Q: What is the target, and what does the starting binder look like?
Target: MSKASQQAAIRSQISAAQSKKEEYFKKAREVKKIYEELRTIKGEFVKQKNSLESNKNEHDDSWTGNLHSTKFVTPAEDLIENFDASIKAMNENIDKLLNKINEYENKAMEQDGVIGQLGILLNNISGWIEGLVN
Starting binder: MSKKLSKEIKEILKETEEQIDEKFSEVIESFAESIGSPETLSELKKMSVIAKTVMDMIKAYQKISSNKSKVDEFENIVKAHESKLANKEKKR

A model of the two together, with the target as the first chain:
Amino acid sequence: MSKASQQAAIRSQISAAQSKKEEYFKKAREVKKIYEELRTIKGEFVKQKNSLESNKNEHDDSWTGNLHSTKFVTPAEDLIENFDASIKAMNENIDKLLNKINEYENKAMEQDGVIGQLGILLNNISGWIEGLVN
Amino acid sequence: MSKKLSKEIKEILKETEEQIDEKFSEVIESFAESIGSPETLSELKKMSVIAKTVMDMIKAYQKISSNKSKVDEFENIVKAHESKLANKEKKR
């Protein structure tokens, strides 16, 4: 393989690594949009749970002395538990999305290392051709 | 790579939807049982506040889920409650 063919192969590998880096950052941005949407939805769930808790607690004294308290307090507590379980499920999957964002960003940064090593190799091969600018 | 990204993200979103669907089925069932208990006008009005809160939560859930049947089911339950409240107000 000629010196020119070796240089062309290395430049092709650098271009492929640059493409891979851009693709990983694109994936990270796509997941980040979904992550932010899910966090917004979770925020709405938390808001509604807090509203229900406030309504339940606002009447605690009157409910304690009322024979009908079991018709409202106990069902409200059951609903709050189900709201909490839904929020927990969203938190678990929000964490999975965050881990994916970090994974893609790390893979993109790994390409910088690959590009750097290929650039060193290219300069070593080009050492006797002074007119080459990289 | 774009194909692989889409599959993995779809799986995460599918898992999120399935876990929430399970919990929402429990919420709808629990609320349907609870909404039938109020008898007085005061109890019916208090339950209307809870129904609105749960409905707002279901609207937020629809941003994740394409399954409209759970929303329609809950809307029917709320409509029945509002009819019961309206009838009680007329008989006052």

A: The target is a streptococcal protein annotated as merozoite surface protein 1, and the chain shown may be only one domain of it. The binder is a 92-residue miniprotein that meets it mainly through two helices. Nothing here has been measured: the structures are modelled, and each verdict on binding is a prediction read from the modelled interface.

Q: What does the site on the target offer?

A: Mostly helix, with a short loop. Greasy and aromatic residues (V31, I34, L38, I41, F45, L52, F72, L79, F83, M90) are interspersed with charged ones (K27, E30, E37, E44, K71, K96, K100), and the loop adds D60 and W63. A binder therefore has to suit both oily patches and charges. Each candidate below is built on the best design so far, called the parent.

Q: Begin in the middle of the binder's helix 1, with V27A. What is at stake there?

A: V27 packs against the target's L79, N82 and F83, so the substitution trims a side chain in a greasy spot. The candidate comes out ahead in the prediction and becomes the parent. A27 keeps N82 and F83 but gives up L79, while the binder's F24 now also reaches F83. A plausible reason is size: the smaller residue may let its neighbours settle closer.

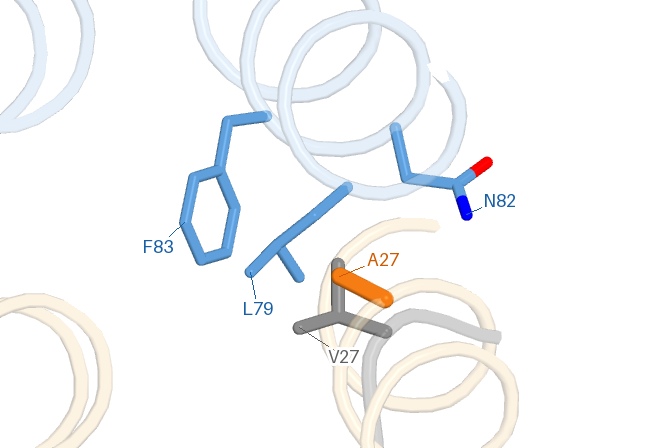
Close-up of V27A, with the old side chain in gray, the new one in orange and the target's L79, N82 and F83 in blue. Throughout, dashed lines are the polar contacts of just the one model drawn; the text follows the consensus of the predictions, so the two can differ.

Q: Next, K23A, one turn earlier on helix 1. What does the lysine do?

A: K23 lies along the target's A85 and S86, using the length of its chain rather than its charge. By the model, the alanine version is less likely to bind, so the parent stays. A23 still touches A85 but no longer S86, and a backbone hydrogen bond from the binder's K46 to the target's N55 also disappears. Alanine is probably too short to cover the same ground.

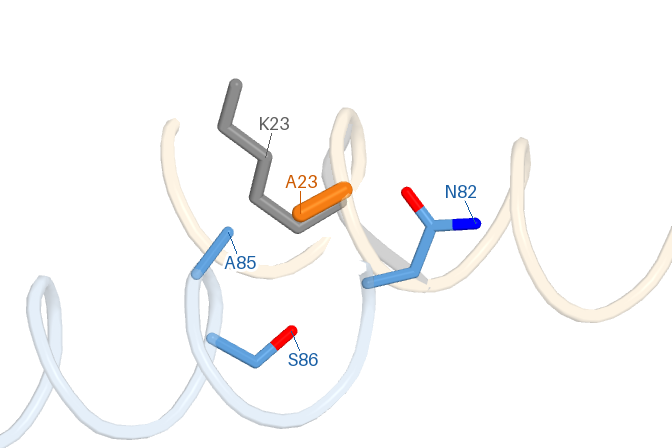
Close-up of K23A, with the target's N82, A85 and S86.

Q: Return to position 27 and try A27P. What is there to lose?

A: In the parent, A27 rests on the target's N82 and F83, in the middle of a helix. The proline candidate is computed to be unfavorable and is dropped. Its modelled placement is too uncertain for any new contacts to be read. The likely cause is the helix itself, since proline cannot make the usual backbone hydrogen bond and tends to kink or break a helix.

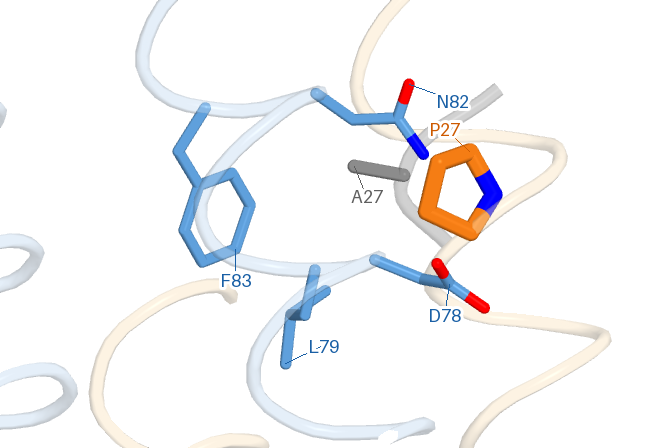
Close-up of A27P, laid onto the earlier design's pose, with the target's D78, L79, N82 and F83.

Q: What about F24L, which swaps one greasy residue for another?

A: F24 sits on helix 1 against two target aromatics, F45 and F83. The leucine candidate underperforms in silico, and the parent is kept. L24 holds no lasting contact with the target. Nearby, A27 trades F83 for L79, and the hydrogen bond between the binder's S42 and the target's D60 is lost. Leucine is greasy enough, but it is smaller and has no ring to set against the two phenylalanines, which may be what matters.

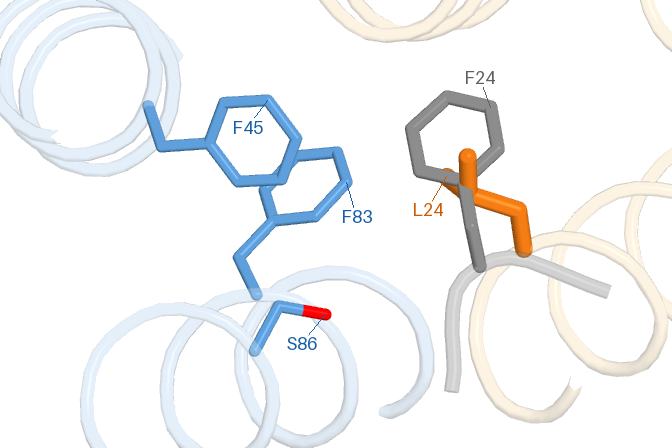
Close-up of F24L, with the target's F45, F83 and S86.

Q: Now I9F, near the start of helix 1. What does I9 touch?

A: It packs on the target's V31 and on K100. The phenylalanine candidate is expected to be a much weaker binder, so I9 remains. The model gives no trustworthy position for the new complex, which leaves its contacts unknown. The extra bulk of the ring is the simplest suspect.

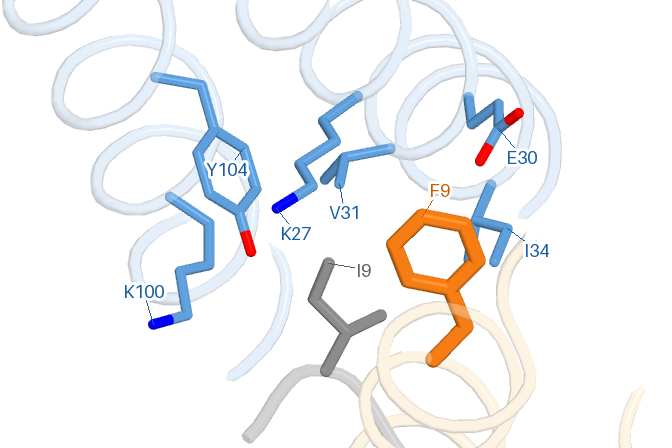
Close-up of I9F, with the target's K27, E30, V31, I34, K100 and Y104.

Q: Further along the same helix, what about Q19Y?

A: Q19 packs on the target's A89 and hydrogen-bonds to N93, a polar contact beside a small residue. Tyrosine there comes out behind in the prediction, and the parent is unchanged. Once more the modelled pose is too unsure to list contacts. Tyrosine is much larger than glutamine, so it may simply not fit beside A89.

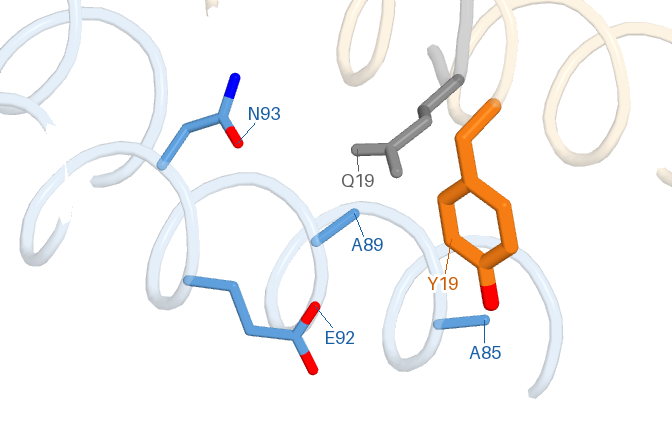
Close-up of Q19Y, with the target's A85, A89, E92 and N93.

Q: Consider L5Y, in the loop ahead of helix 1. What does the leucine do in the parent?

A: L5 packs on the target's Y104 and little else. With tyrosine, the candidate is more likely to bind, by the model, and it becomes the new parent, carrying V27A and L5Y. Y5 now packs on E30. The binder's E8 gains a salt bridge with K27 and both packing and a hydrogen bond with Y104, while I9 lets go of V31 and K100. Tyrosine's mix of ring and hydroxyl may suit this partly charged edge better than a purely greasy side chain.

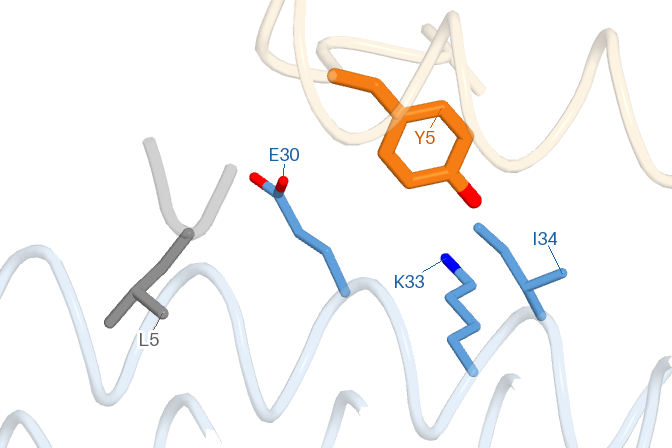
Close-up of L5Y, with the old binder laid onto the new pose and the target's E30, K33 and I34.

Q: On to helix 2 and T53Y. What is the threonine's role?

A: T53 packs on the target's Q48, a modest contact from a small side chain. The tyrosine candidate is expected to be a weaker binder, and T53 is retained. Y53 leaves Q48 for S51 and L52, the binder's V49 loses N55, and at the other end of the interface Y5 loses E30. A larger side chain may be forcing a rearrangement that its own new contacts don't repay.

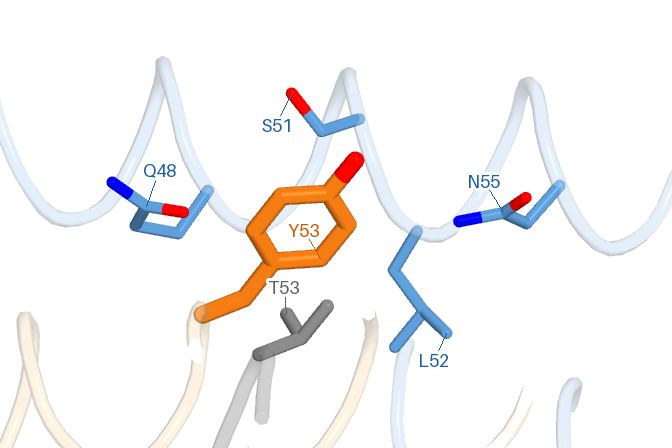
Close-up of T53Y, with the target's Q48, S51, L52 and N55.

Q: One turn earlier on helix 2, what does I50Y do?

A: I50 packs on the target's L52 and A76, a greasy pairing. The tyrosine candidate is computed to be unfavorable, so the isoleucine stays. Yet Y50 looks busy: it touches L52, N55, F72 and A76, and its side chain hydrogen-bonds to the backbone of F72. The local contacts don't explain the result. Farther away, Y5 loses E30 and E8 loses its salt bridge with K27, which may be part of the cost.

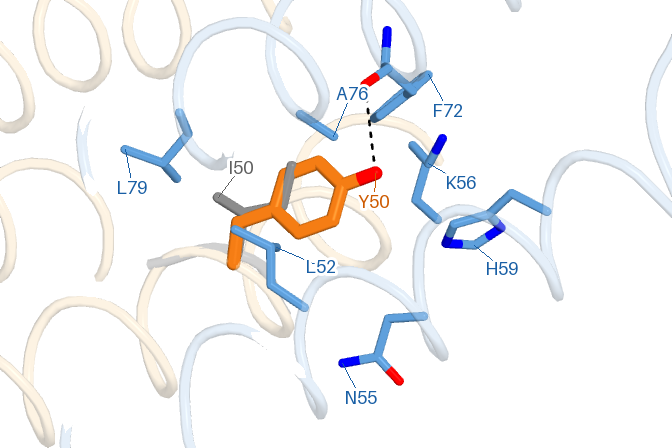
Close-up of I50Y in the parent carrying V27A and L5Y, with the target's L52, N55, K56, H59, F72, A76 and L79.

Q: What about S34L, towards the end of helix 1?

A: S34 packs on the target's P75, a polar side chain against a greasy one. The leucine candidate outperforms its parent in silico and replaces it, so S34L joins V27A and L5Y. L34 still packs on P75. Elsewhere, the binder's S6 gains hydrogen bonds to E30 through both its backbone and its side chain, while E8 gives up a salt bridge with K100. Leucine probably offers P75 a larger greasy surface than serine can.

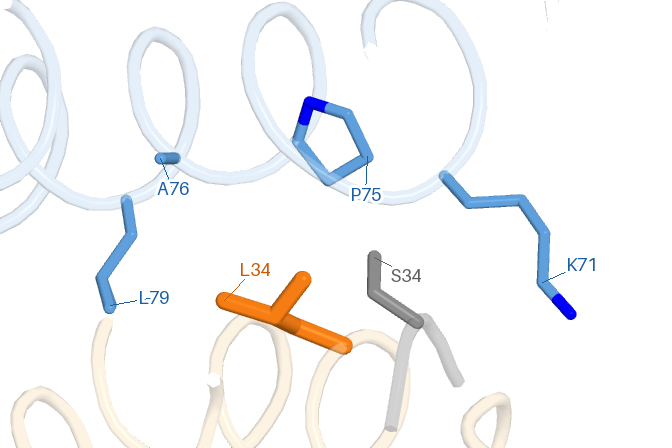
Close-up of S34L, with the target's K71, P75, A76 and L79.

Q: Back at position 27, how does A27Q fare?

A: A27 is still packed on the target's N82 and F83. Glutamine there is expected to make a far weaker binder, and the alanine is kept. Q27 touches L79 and N82 but not F83. The binder's Y5 and S6 both lose E30, though E8 regains its salt bridge with K100. A longer, polar side chain seems a poor match for a spot lined partly by F83.

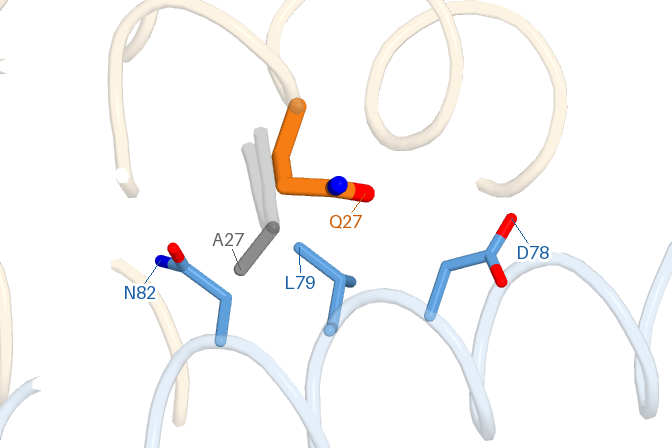
Close-up of A27Q, with the old binder laid onto the new pose and the target's D78, L79 and N82.

Q: Try D56S on helix 2, which removes a negative charge. What is D56 doing?

A: It packs on the target's Q48 and makes no salt bridge. The prediction barely separates this candidate from the parent, which is kept. S56 packs on Q48 just as D56 does. With no charged partner to lose, the aspartate's charge may matter little here.

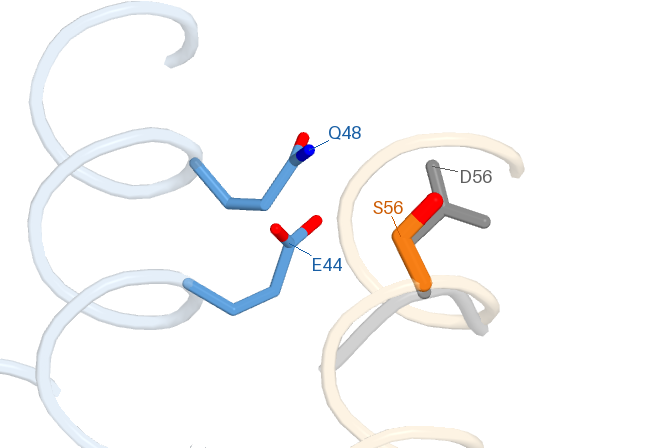
Close-up of D56S, with the target's E44 and Q48.

Q: And I64A, near the far end of helix 2?

A: I64 packs on the target's L38 and I41. The smaller alanine is computed to be about as favorable as the isoleucine, so the parent stands. A64 keeps I41 and loses L38. At the other end of the interface, Y5 and S6 lose E30 while E8 and I9 pick up K100. This edge of the site perhaps asks little of the side chain's size.

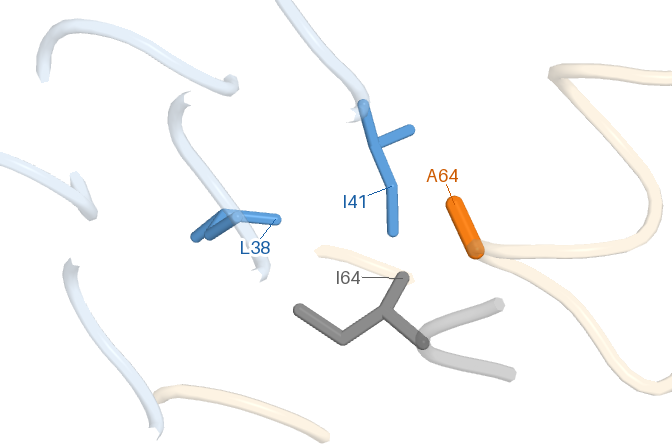
Close-up of I64A, with the target's L38 and I41.

Q: Does I50Y look any different now that the parent also carries S34L?

A: Here I50 packs on the target's L52 and F72. In this background, the tyrosine candidate falls far behind in the prediction, and I50 stays. Y50 packs on L52 and N55, and its side chain hydrogen-bonds to the backbone of N55 and K56, but F72 is lost. So are S6's hydrogen bonds to E30 and E8's salt bridge with K27. Giving up a greasy contact for polar ones may be a bad trade.

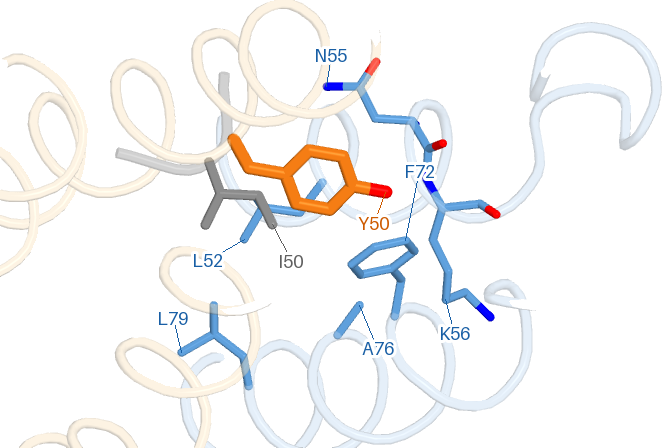
Close-up of I50Y in the parent carrying S34L, with the target's L52, N55, K56, F72, A76 and L79.

Q: What if F24 becomes polar, as F24Q?

A: F24 still packs on the target's F45 and F83. The glutamine candidate is much less likely to bind, by the model, and is set aside. Q24 makes a hydrogen bond to S86 but loses both aromatics, and Y5 and S6 lose E30 as well. One polar contact probably can't stand in for an aromatic ring facing greasy partners.

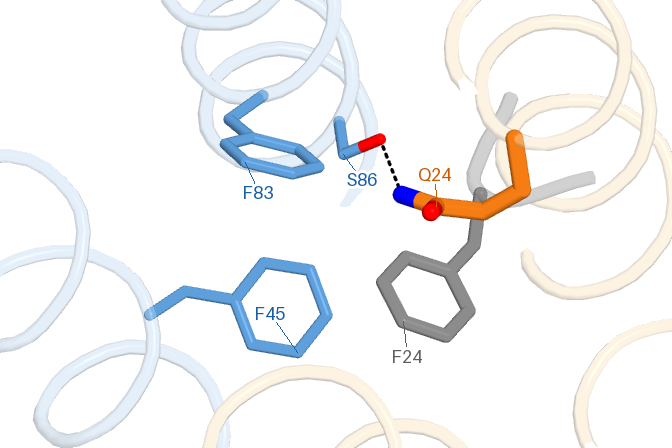
Close-up of F24Q, with the target's F45, F83 and S86.

Q: Take position 9 the other way, with I9V. What does the isoleucine touch by now?

A: In this parent, I9 packs on the target's K27, E30, V31 and Y104. Valine, one carbon shorter, comes out ahead in the prediction, and I9V is carried forward with V27A, L5Y and S34L. V9 keeps K27, E30 and V31 and drops only Y104. The contacts alone don't account for a gain, but a slightly slimmer greasy residue may fit this spot with less crowding.

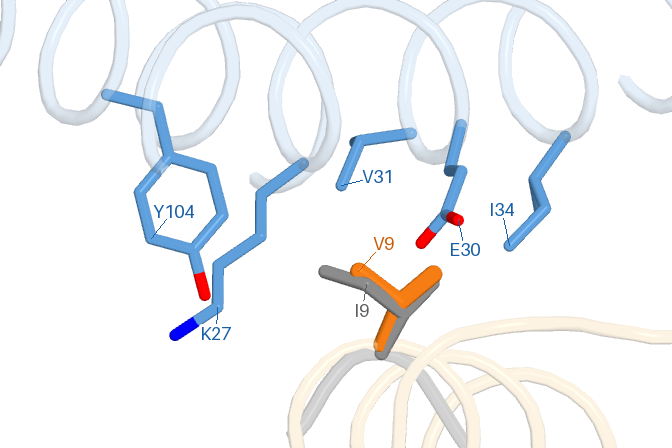
Close-up of I9V, with the target's K27, E30, V31, I34 and Y104.

Q: Now M57Q, in the middle of helix 2. What does the methionine hold?

A: M57 packs on the target's F45, Q48, K49 and F83. Replacing it with glutamine is computed to be highly unfavorable, so the parent is unchanged. Q57 still touches F45, Q48 and F83, but the whole pose shifts, and contacts at the other end go too, including the E8 salt bridge with K27. Glutamine is similar in length but polar, which likely suits the two phenylalanines less well.

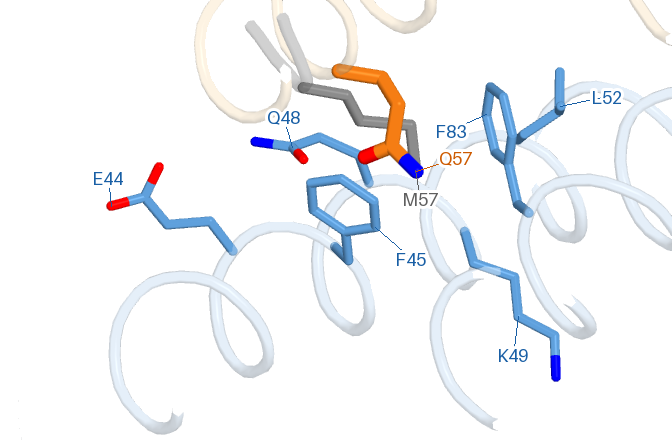
Close-up of M57Q, with the target's E44, F45, Q48, K49, L52 and F83.

Q: Could a charge help at position 9, as V9R?

A: V9 packs on the target's K27, E30 and V31, so acidic and basic groups are both nearby. The arginine candidate underperforms in silico, and V9 is kept. R9 does form a salt bridge with E37 and packs on I34, but S6 loses its hydrogen bonds to E30, and E8 loses K27 and ends up close to E30, a like charge. The new salt bridge may not pay for that disruption.

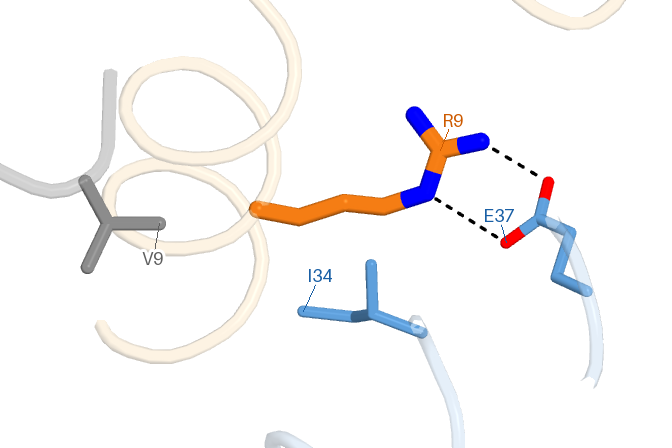
Close-up of V9R, with the old binder laid onto the new pose and the target's I34 and E37.

Q: And I50Y in the parent that carries I9V?

A: I50 again packs on the target's L52 and F72. This time tyrosine is predicted to bind about as well as isoleucine, so the parent stays as it is. Y50 keeps L52 and F72, adds N55, and its side chain hydrogen-bonds to the backbone of K56. Keeping F72 may help it hold level here, though the contacts don't settle why the same substitution fares so differently across parents.

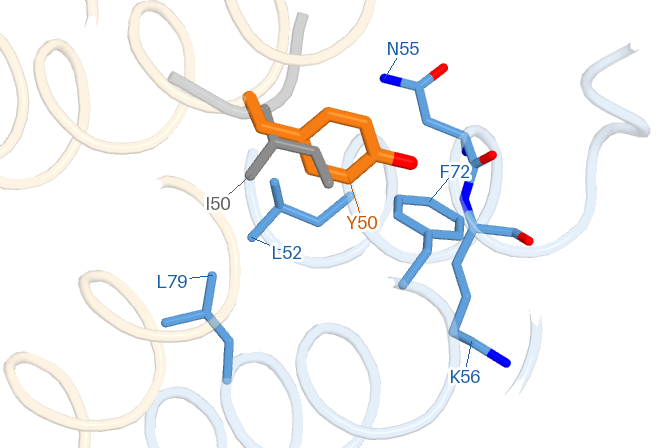
Close-up of I50Y in the parent carrying I9V, with the target's L52, N55, K56, F72 and L79.

Q: Where does that leave the design?

A: The best design carries V27A, L5Y, S34L and I9V, and it is predicted to be a far stronger binder than the starting one. Its modelled interface is a confident one.
Final binder: MSKKYSKEVKEILKETEEQIDEKFSEAIESFAELIGSPETLSELKKMSVIAKTVMDMIKAYQKISSNKSKVDEFENIVKAHESKLANKEKKR

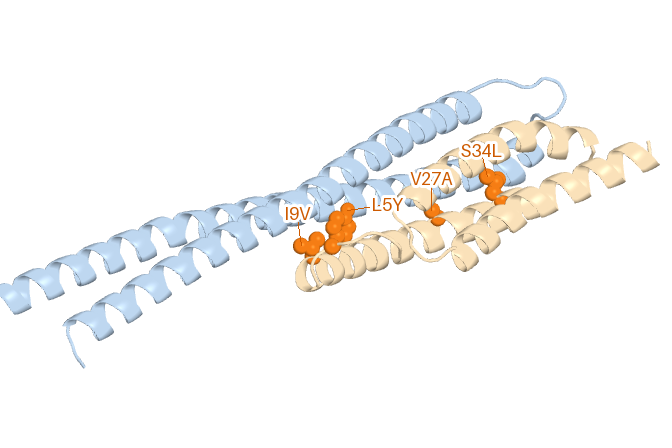
The whole final complex, with the target in pale blue, the binder in pale orange and the side chains that differ from the start as orange spheres.

Q: So what does this target want from a binder?

A: The predictions favor a greasy core with well-chosen sizes. On helix 1, position 24 wants an aromatic ring against the target's F45 and F83, since both leucine and glutamine fare worse. Position 27 wants something small: alanine is favored over valine, glutamine and proline. Position 9 wants a compact greasy residue, with valine ahead of isoleucine, and phenylalanine and arginine both behind. On helix 2, M57 should stay greasy, as glutamine there is costly.

Q: And around that core?

A: At the edges, tyrosine at 5 is favored over leucine near E30, and leucine at 34 over serine against P75. K23 is worth keeping for its reach and Q19 for its polar contact with N93, while T53 is better left small than made into tyrosine. Position 50 is less certain: tyrosine never improves on isoleucine, but its predicted cost runs from large to none depending on the parent. Positions 56 and 64 look tolerant of the one change tried at each. E8, S6 and K46 make polar contacts in the final model, but none of them is varied, so their importance is untested. The main things to avoid are polar side chains facing F45 and F83, bulk where the fit is close, and proline within the helix.